Engineer: A phenylalanine on a helix stands out at this site on our target, a DUF1273 domain-containing protein from an unclassified Pseudoflavonifractor.

The target sequence is: MSDFSSVESKVEQLISTLLTHHQHVDFLVGRNGDFDLLVTAAIKRWQSQTHSDACSLIWMLPYPTAELQTHLFDFEAYYDDIEVCQTAAQAHPKQAFQIRNREMVERSNLVVFYVAHSHGGAYQTLCYARKRGKALVNLAFPE

The starting binder, a nanobody, is: QVQLQESGGGLVQAGGSLRLSCAASGNVSIRGIVGWYRQAPGKEREFVAAILRKDDGVYADSVKGRFTISRDNAKNTVYLQMNSLKPEDTAVYYCASGGYTYWGQGTQVTVSS

This is the structural model for those sequences.
């Protein structure tokens, strides 16, 4: 992600808009790249500044990872919940992240992407969301 | 005052089984993440298993398939079922909750060959 500050501003605006229009928002996130971490940090900043429980930050994993094991209680303190996608955990490792991503799409009312290229796992997930008719926003360009 | 209490350790032959318990008392809850750790003499404490808030189990590679973690909220207790025990599993086993705030006193597991 080449323009952290611009993307961060878009994410902060999106968070503010969602929490203005909804009494509670569940944010289902991963930890699989800079965008995931940027979004997660923005949500945490909002929670800290407002002291509100109007949103929940939920980390969904495709399977228990070494990162989780190493930092177990640090993550417990950071996230409001940590979930393992059981379907992904039972699948072949090469497919696990895609299966987890599809489950996140299926659970969501709105899917937020940063996809600048027509290839890769995030692009495949965006295509899946479109095929499923999910509301979506791609912050890589205005559309 | 002891807020987490491990029990169920002992001496067992290789290939045997033990069930450890981590009972919480007072104001300590086991409804969040609870972890099991172990420490052998002269070694650092190492992660064994944890149970997540929604009861998913997380396991170190060395114990996957042999150990099972579970929770009984009514009894305020977390269990570690240890099957197919090996001499390498010999250690003092500790449970922890509350972000490392609460630790038990440990229970010795000794696996003889």

Analyst: Every structure and binding effect we discuss is computed, not measured. Numbering runs sequentially along each chain, without an antibody scheme. That phenylalanine is target F73, met by binder I33, Y37, A96 and Y100. The binder's CDR2 loop lies against target P64, Q69 and the strand from D81 to V84. Each step makes substitutions in the best binder so far, the reference.

Engineer: Take D56→Y + V58→W, both in CDR2. Is this predicted to bind more poorly than the start, as a colleague thinks?

Analyst: No, it is predicted to bind more strongly and becomes the reference. Y56 gives up the aspartate's hydrogen bond to target Q86 but rests against P64, V84 and Q86. W58 keeps the valine's contacts with target P64 and Q69 and adds L68 and L72. Binder A50 loses target L72, and binder Y59 its backbone hydrogen bond to Q69. The rings probably repay those losses by covering more nonpolar surface, though neither can be credited alone.

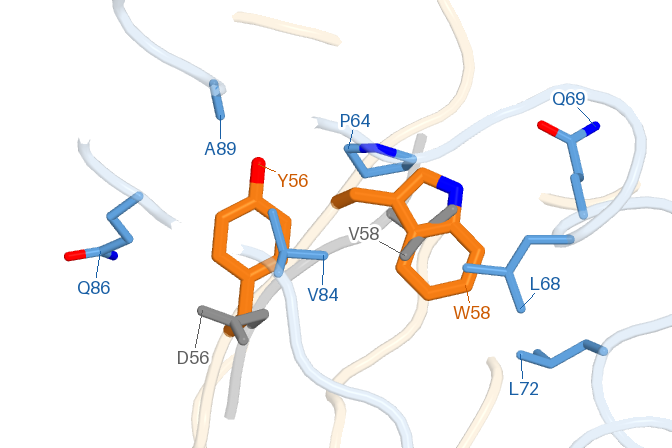
D56→Y + V58→W near target P64, L68, L72 and V84, with old side chains gray, new ones orange and target residues blue. Here and below, any dashes link polar atoms that lie close in one sampled model; some don't hold up in repeat predictions, and the text doesn't count them.

Engineer: Is binding diminished by T101→G in CDR3?

Analyst: No, predicted binding is undiminished, and the reference stays. Neither residue holds a steady target contact, so there seems little to lose, although binder W58 slips off target L72.

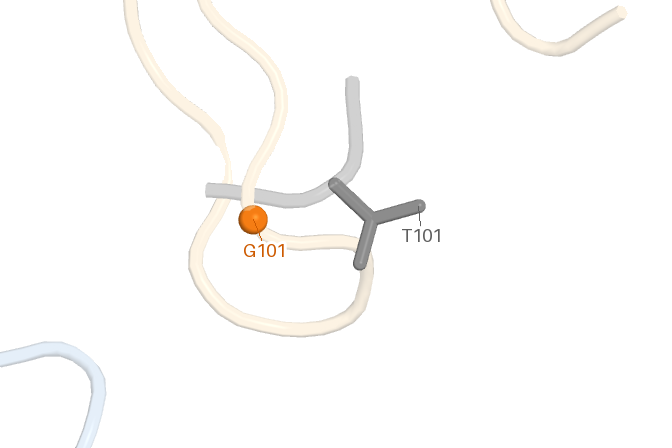
T101→G, with no target residue near enough to draw.

Engineer: Is weaker binding predicted for L52→I + S97→D?

Analyst: Yes, far weaker binding is predicted. In CDR2, L52 sits against target I82, while S97 in CDR3 grazes target F73. The variant cannot be placed reliably. Branching nearer the backbone or a charge beside the ring could be responsible.

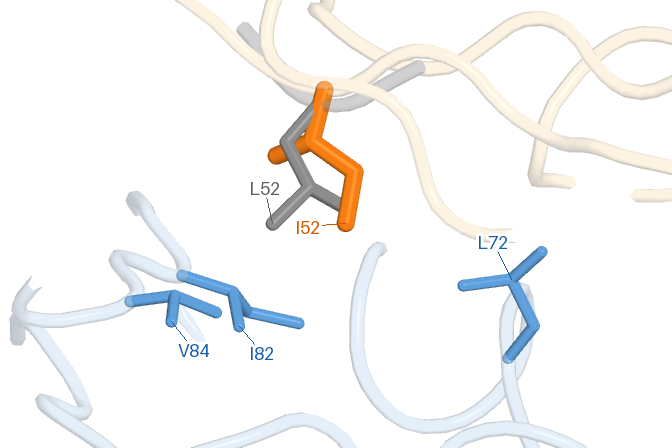
L52→I laid onto the earlier pose, beside target L72, I82 and V84.

Engineer: Does L52→H sacrifice binding strength?

Analyst: Yes, a great deal of predicted strength. Histidine trades the leucine's packing against target I82 for hydrogen bonds to D81 and the I82 backbone, plus contact with E83. Binder Y56 and W58 gain interactions with target V84, but Y56 leaves P64 and binder K54 stops packing against E83. New polar bonds apparently do not replace the leucine's nonpolar fit.

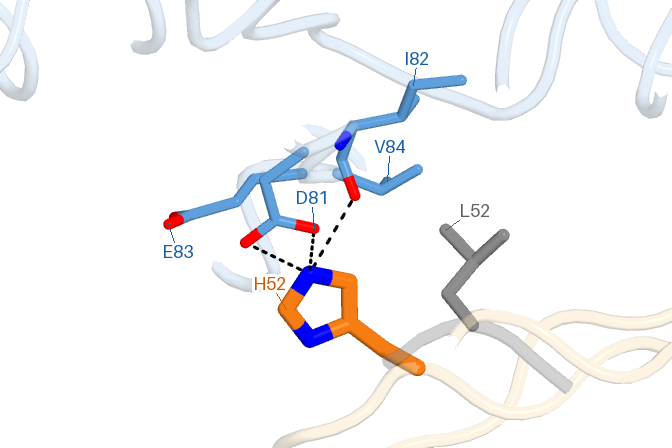
L52→H beside target D81, I82, E83 and V84.

Engineer: Is it true that G98→W in CDR3 is expected to bind more poorly than the reference?

Analyst: Yes, it is predicted to bind much more poorly. The glycine has no lasting target contact, and the variant yields no trustworthy complex. The large, rigid indole may not fit there.

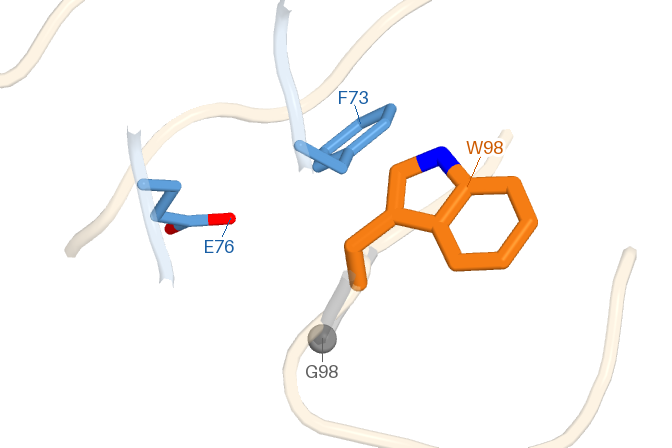
G98→W laid onto the earlier pose, near target F73 and E76.

Engineer: Is binding diminished by I33→Y in CDR1?

Analyst: Yes, sharply, in the prediction. I33 nestles against target L72, F73 and E76, and its backbone hydrogen-bonds to E76. With tyrosine, no dependable arrangement emerges, suggesting that the space is too tight for the ring.

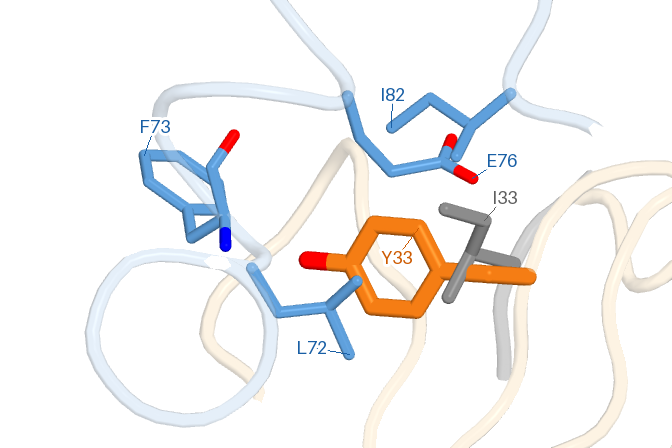
I33→Y among target L72, F73, E76 and I82.

Engineer: Would one expect I33→Y + K54→D to bind less well?

Analyst: Yes, much weaker binding is predicted, again without a reliable pose. K54 in CDR2 forms a salt bridge with target E83, which aspartate would tend to repel. But the tyrosine alone is already very costly, so the charge reversal's share is unknown.

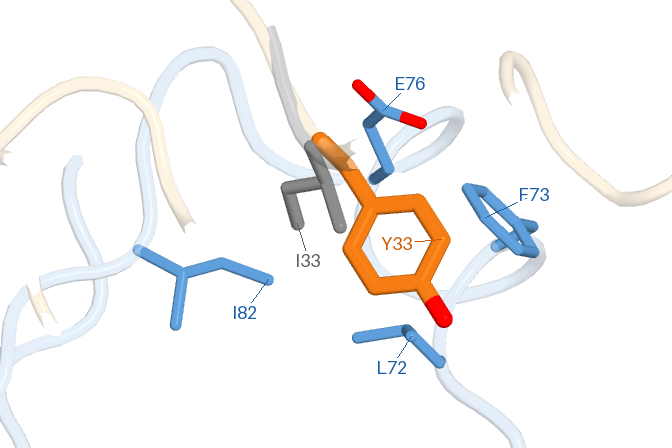
I33→Y laid onto the earlier pose, among target L72, F73, E76 and I82.

Engineer: Does I33→A + W58→I sacrifice strength?

Analyst: No, computed strength is preserved, though the reference is unchanged. A33 loses target F73 but keeps L72, E76 and the backbone hydrogen bond. I58 holds target P64 and L68 while releasing Q69 and L72. Binder Y59 regains its backbone bond to Q69, perhaps offsetting the smaller side chains.

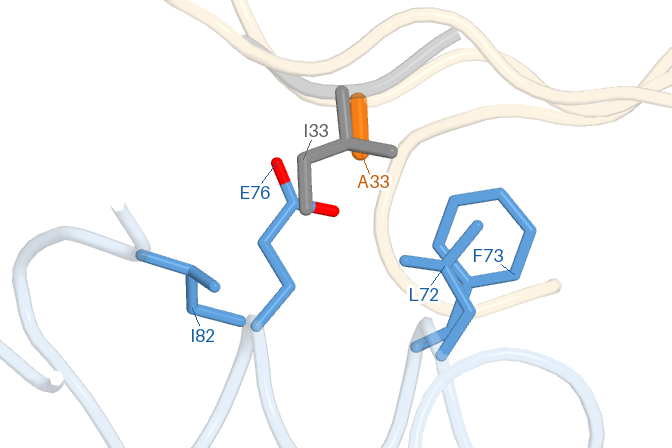
I33→A beside target L72, F73, E76 and I82.

Engineer: My colleague expects G35→M + G99→L to bind more poorly. Is that so?

Analyst: Yes, predicted binding falls steeply. G35 in CDR1 brushes target F73, and G99 in CDR3 brushes F73 and E76. The variant finds no convincing placement. Crowding around F73 is plausible, but either substitution could cause it.

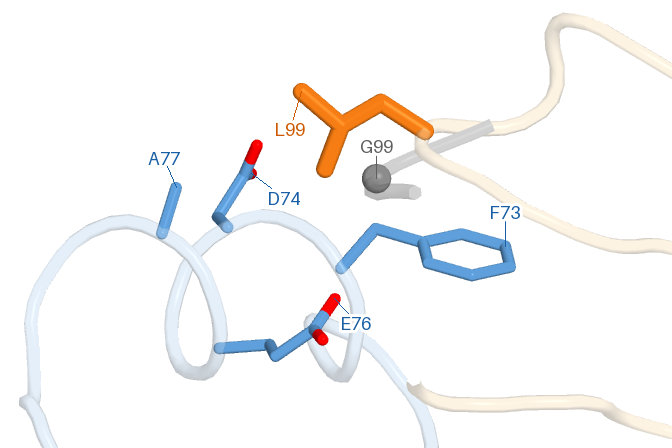
G99→L near target F73, D74, E76 and A77.

Engineer: Is binding diminished by I30→V + G99→M?

Analyst: No, it is predicted to be enhanced, and both carry forward into the reference. Position 30 in CDR1 has no steady target contact before or after, and M99 gives up the glycine's faint touch on target F73 and E76. Binder R53 even loses a salt bridge to target D81. The contacts do not explain this gain.

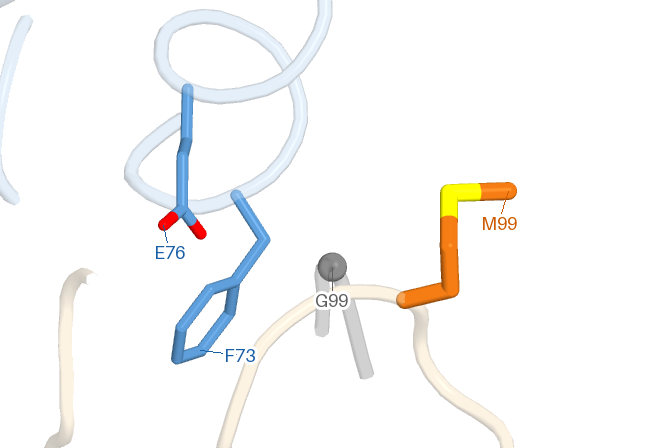
G99→M near target F73 and E76.

Engineer: Is weaker binding predicted with S97→Y?

Analyst: Yes, predicted binding is far weaker. The serine only skims target F73, and with tyrosine the binder's placement becomes uncertain. Alongside the earlier aspartate variant, this hints that the position prefers something small and neutral.

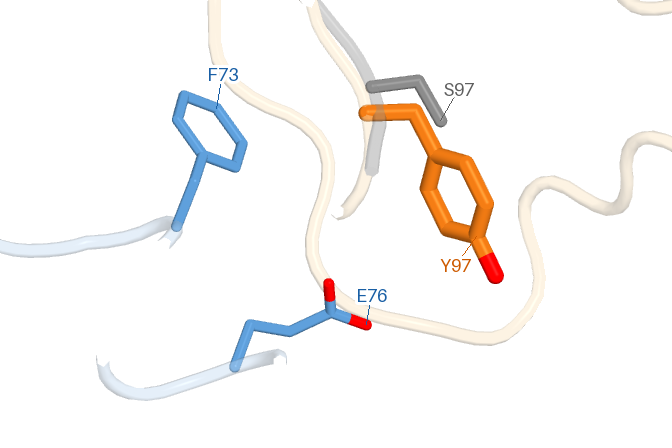
S97→Y near target F73 and E76.

Engineer: Does A96→Y + G98→E, both in CDR3, sacrifice strength?

Analyst: Yes, the modelled loss is large, with no credible complex. A96 rests against target F73, and G98 now lightly touches F73 and E76. Tyrosine might crowd the ring, or glutamate might repel E76; this step cannot separate them.

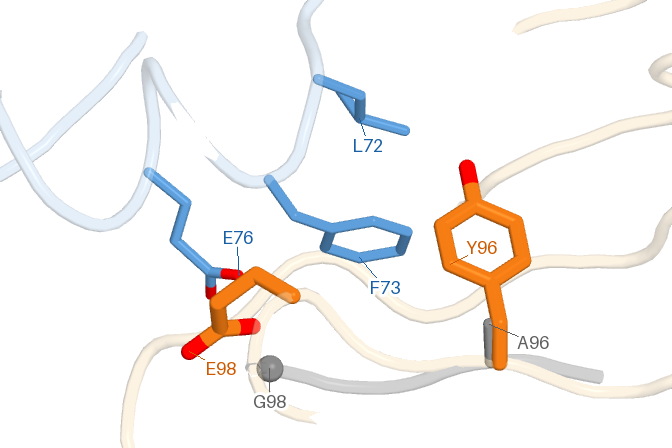
A96→Y + G98→E laid onto the earlier pose, near target L72, F73 and E76.

Engineer: Is it true that I33→L + Y56→G is expected to bind more poorly?

Analyst: Yes, much more poorly by prediction, and its pose is unresolved. Leucine reshapes the side chain facing target L72, F73 and E76, while glycine removes the ring covering target P64, V84 and Q86. Either could matter.

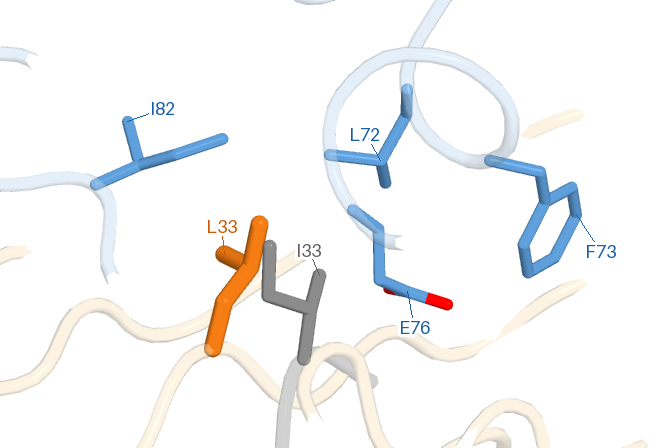
I33→L among target L72, F73, E76 and I82.

Engineer: Is binding diminished by D55→G in CDR2?

Analyst: No, computed binding is enhanced, and this becomes the reference. Neither residue contacts the target steadily, yet binder R53 regains its salt bridge to target D81, binder W58 hydrogen-bonds to Q69, and binder T101 meets F73. Glycine may let the loop settle differently, and shedding a negative charge may suit the acidic strand.

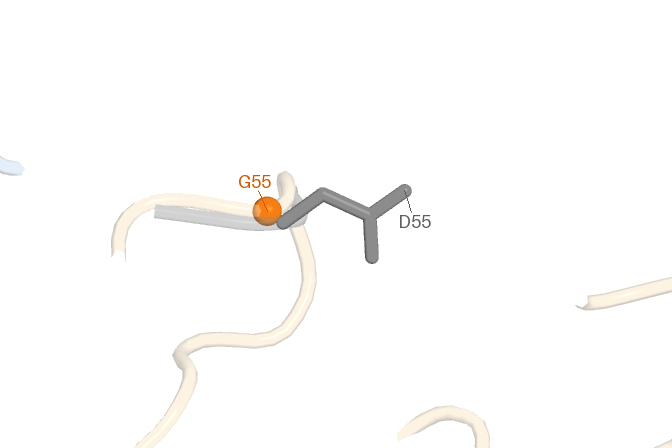
D55→G, with no target residue near enough to draw.

Engineer: Would one expect R53→E + G98→Y to bind less well?

Analyst: Yes, far weaker binding is predicted. E53 loses the salt bridge and scarcely reaches target D81. Y98 extends the glycine's light touch into packing against target F73, E76 and A77, while binder T101 loses F73. Placing acid near acid is a likely cost, though the tyrosine may contribute despite its added contacts.

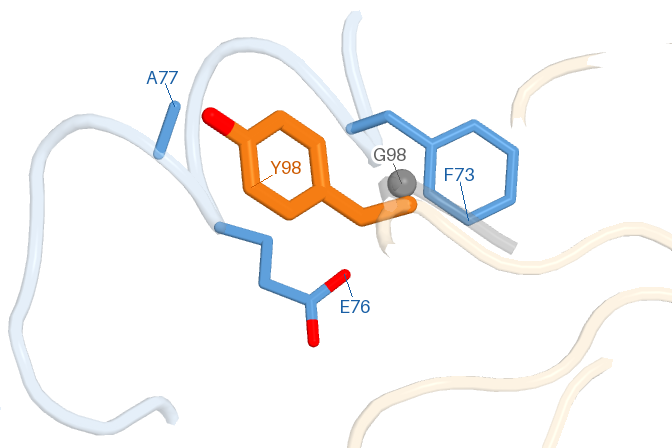
G98→Y beside target F73, E76 and A77.

Engineer: Does I33→V sacrifice strength?

Analyst: No, predicted strength is preserved, and the reference keeps I33. Valine retains the contacts with target L72, F73 and E76 and the backbone hydrogen bond, so the isoleucine's extra carbon appears dispensable.

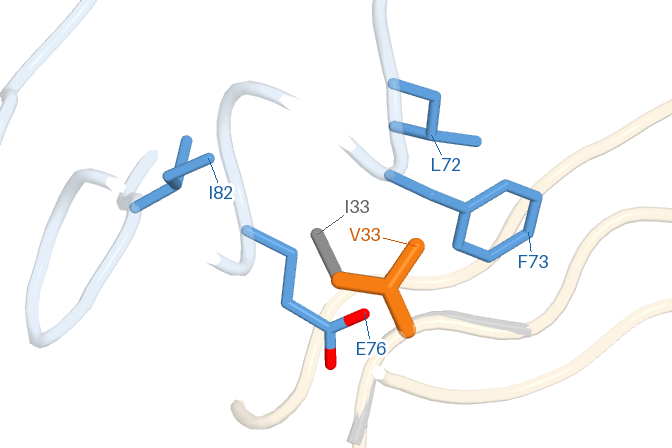
I33→V among target L72, F73, E76 and I82.

Engineer: Is Y56→A expected to bind more poorly, as my colleague suspects?

Analyst: Yes, the predicted drop is large. Y56 now covers target P64, V84 and A89, and the alanine variant has no well-defined pose. A methyl group probably cannot span that patch, and losing the ring could also account for the earlier variant containing Y56→G.

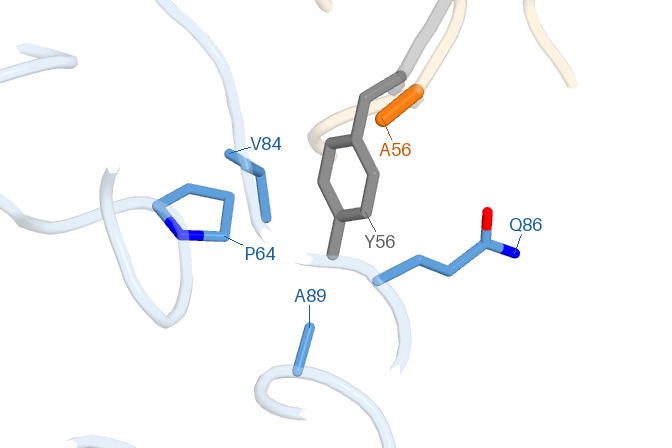
Y56→A laid onto the earlier pose, near target P64, V84, Q86 and A89.

Engineer: Is binding diminished by G98→M?

Analyst: No, modelled binding is about the same, so the reference stands. Where glycine hardly touches, methionine lies against target L72, F73 and E76. Binder M99 gains target E76 and binder W103 gains F73, but binder I33 loses F73. A flexible chain seems to fit where tryptophan does not, with no net benefit.

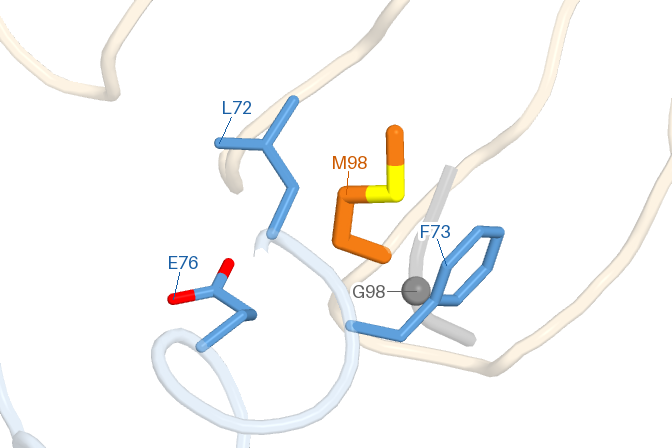
G98→M beside target L72, F73 and E76.

Engineer: Which design is best overall?

Analyst: The one carrying I30→V + D55→G + D56→Y + V58→W + G99→M. It is predicted to bind far better than the start, with a confidently modelled interface.

Its sequence is: QVQLQESGGGLVQAGGSLRLSCAASGNVSVRGIVGWYRQAPGKEREFVAAILRKGYGWYADSVKGRFTISRDNAKNTVYLQMNSLKPEDTAVYYCASGMYTYWGQGTQVTVSS

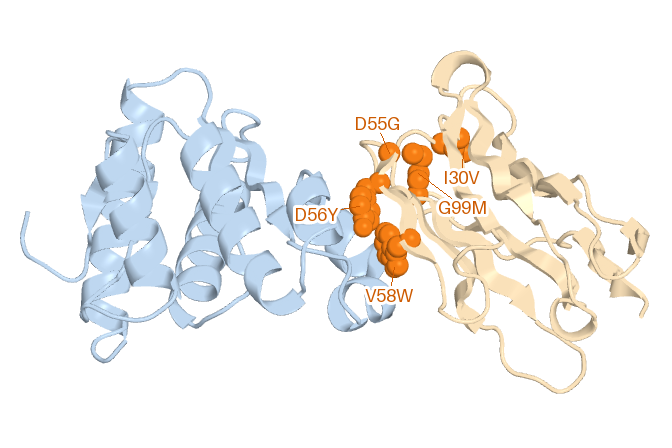
The final complex, with the target pale blue, the binder pale orange and side chains that differ from the start as orange spheres.

Engineer: What does this target want from a binder?

Analyst: The predictions favor nonpolar cover beside complementary charge. In the binder's CDR2, that means an aromatic ring at 56 over target P64, V84 and A89, and leucine at 52 against I82. Binder W58 covers target P64, L68 and L72, although isoleucine there is tolerated alongside I33→A. Binder R53 and K54 pair with the acidic D81 and E83 of the target, so positive charge looks preferable, though neither is changed alone. Glycine is favored over aspartate at binder position 55.

Around target F73, the predictions favor compact binder residues: isoleucine or valine at 33, its backbone bonded to target E76, serine at 97 and, less certainly, small residues at 35 and 96. Methionine is accommodated at 98 and 99. The predictions argue against tyrosine at 33 or 97, tryptophan at 98, histidine at 52, and stripping the ring from 56.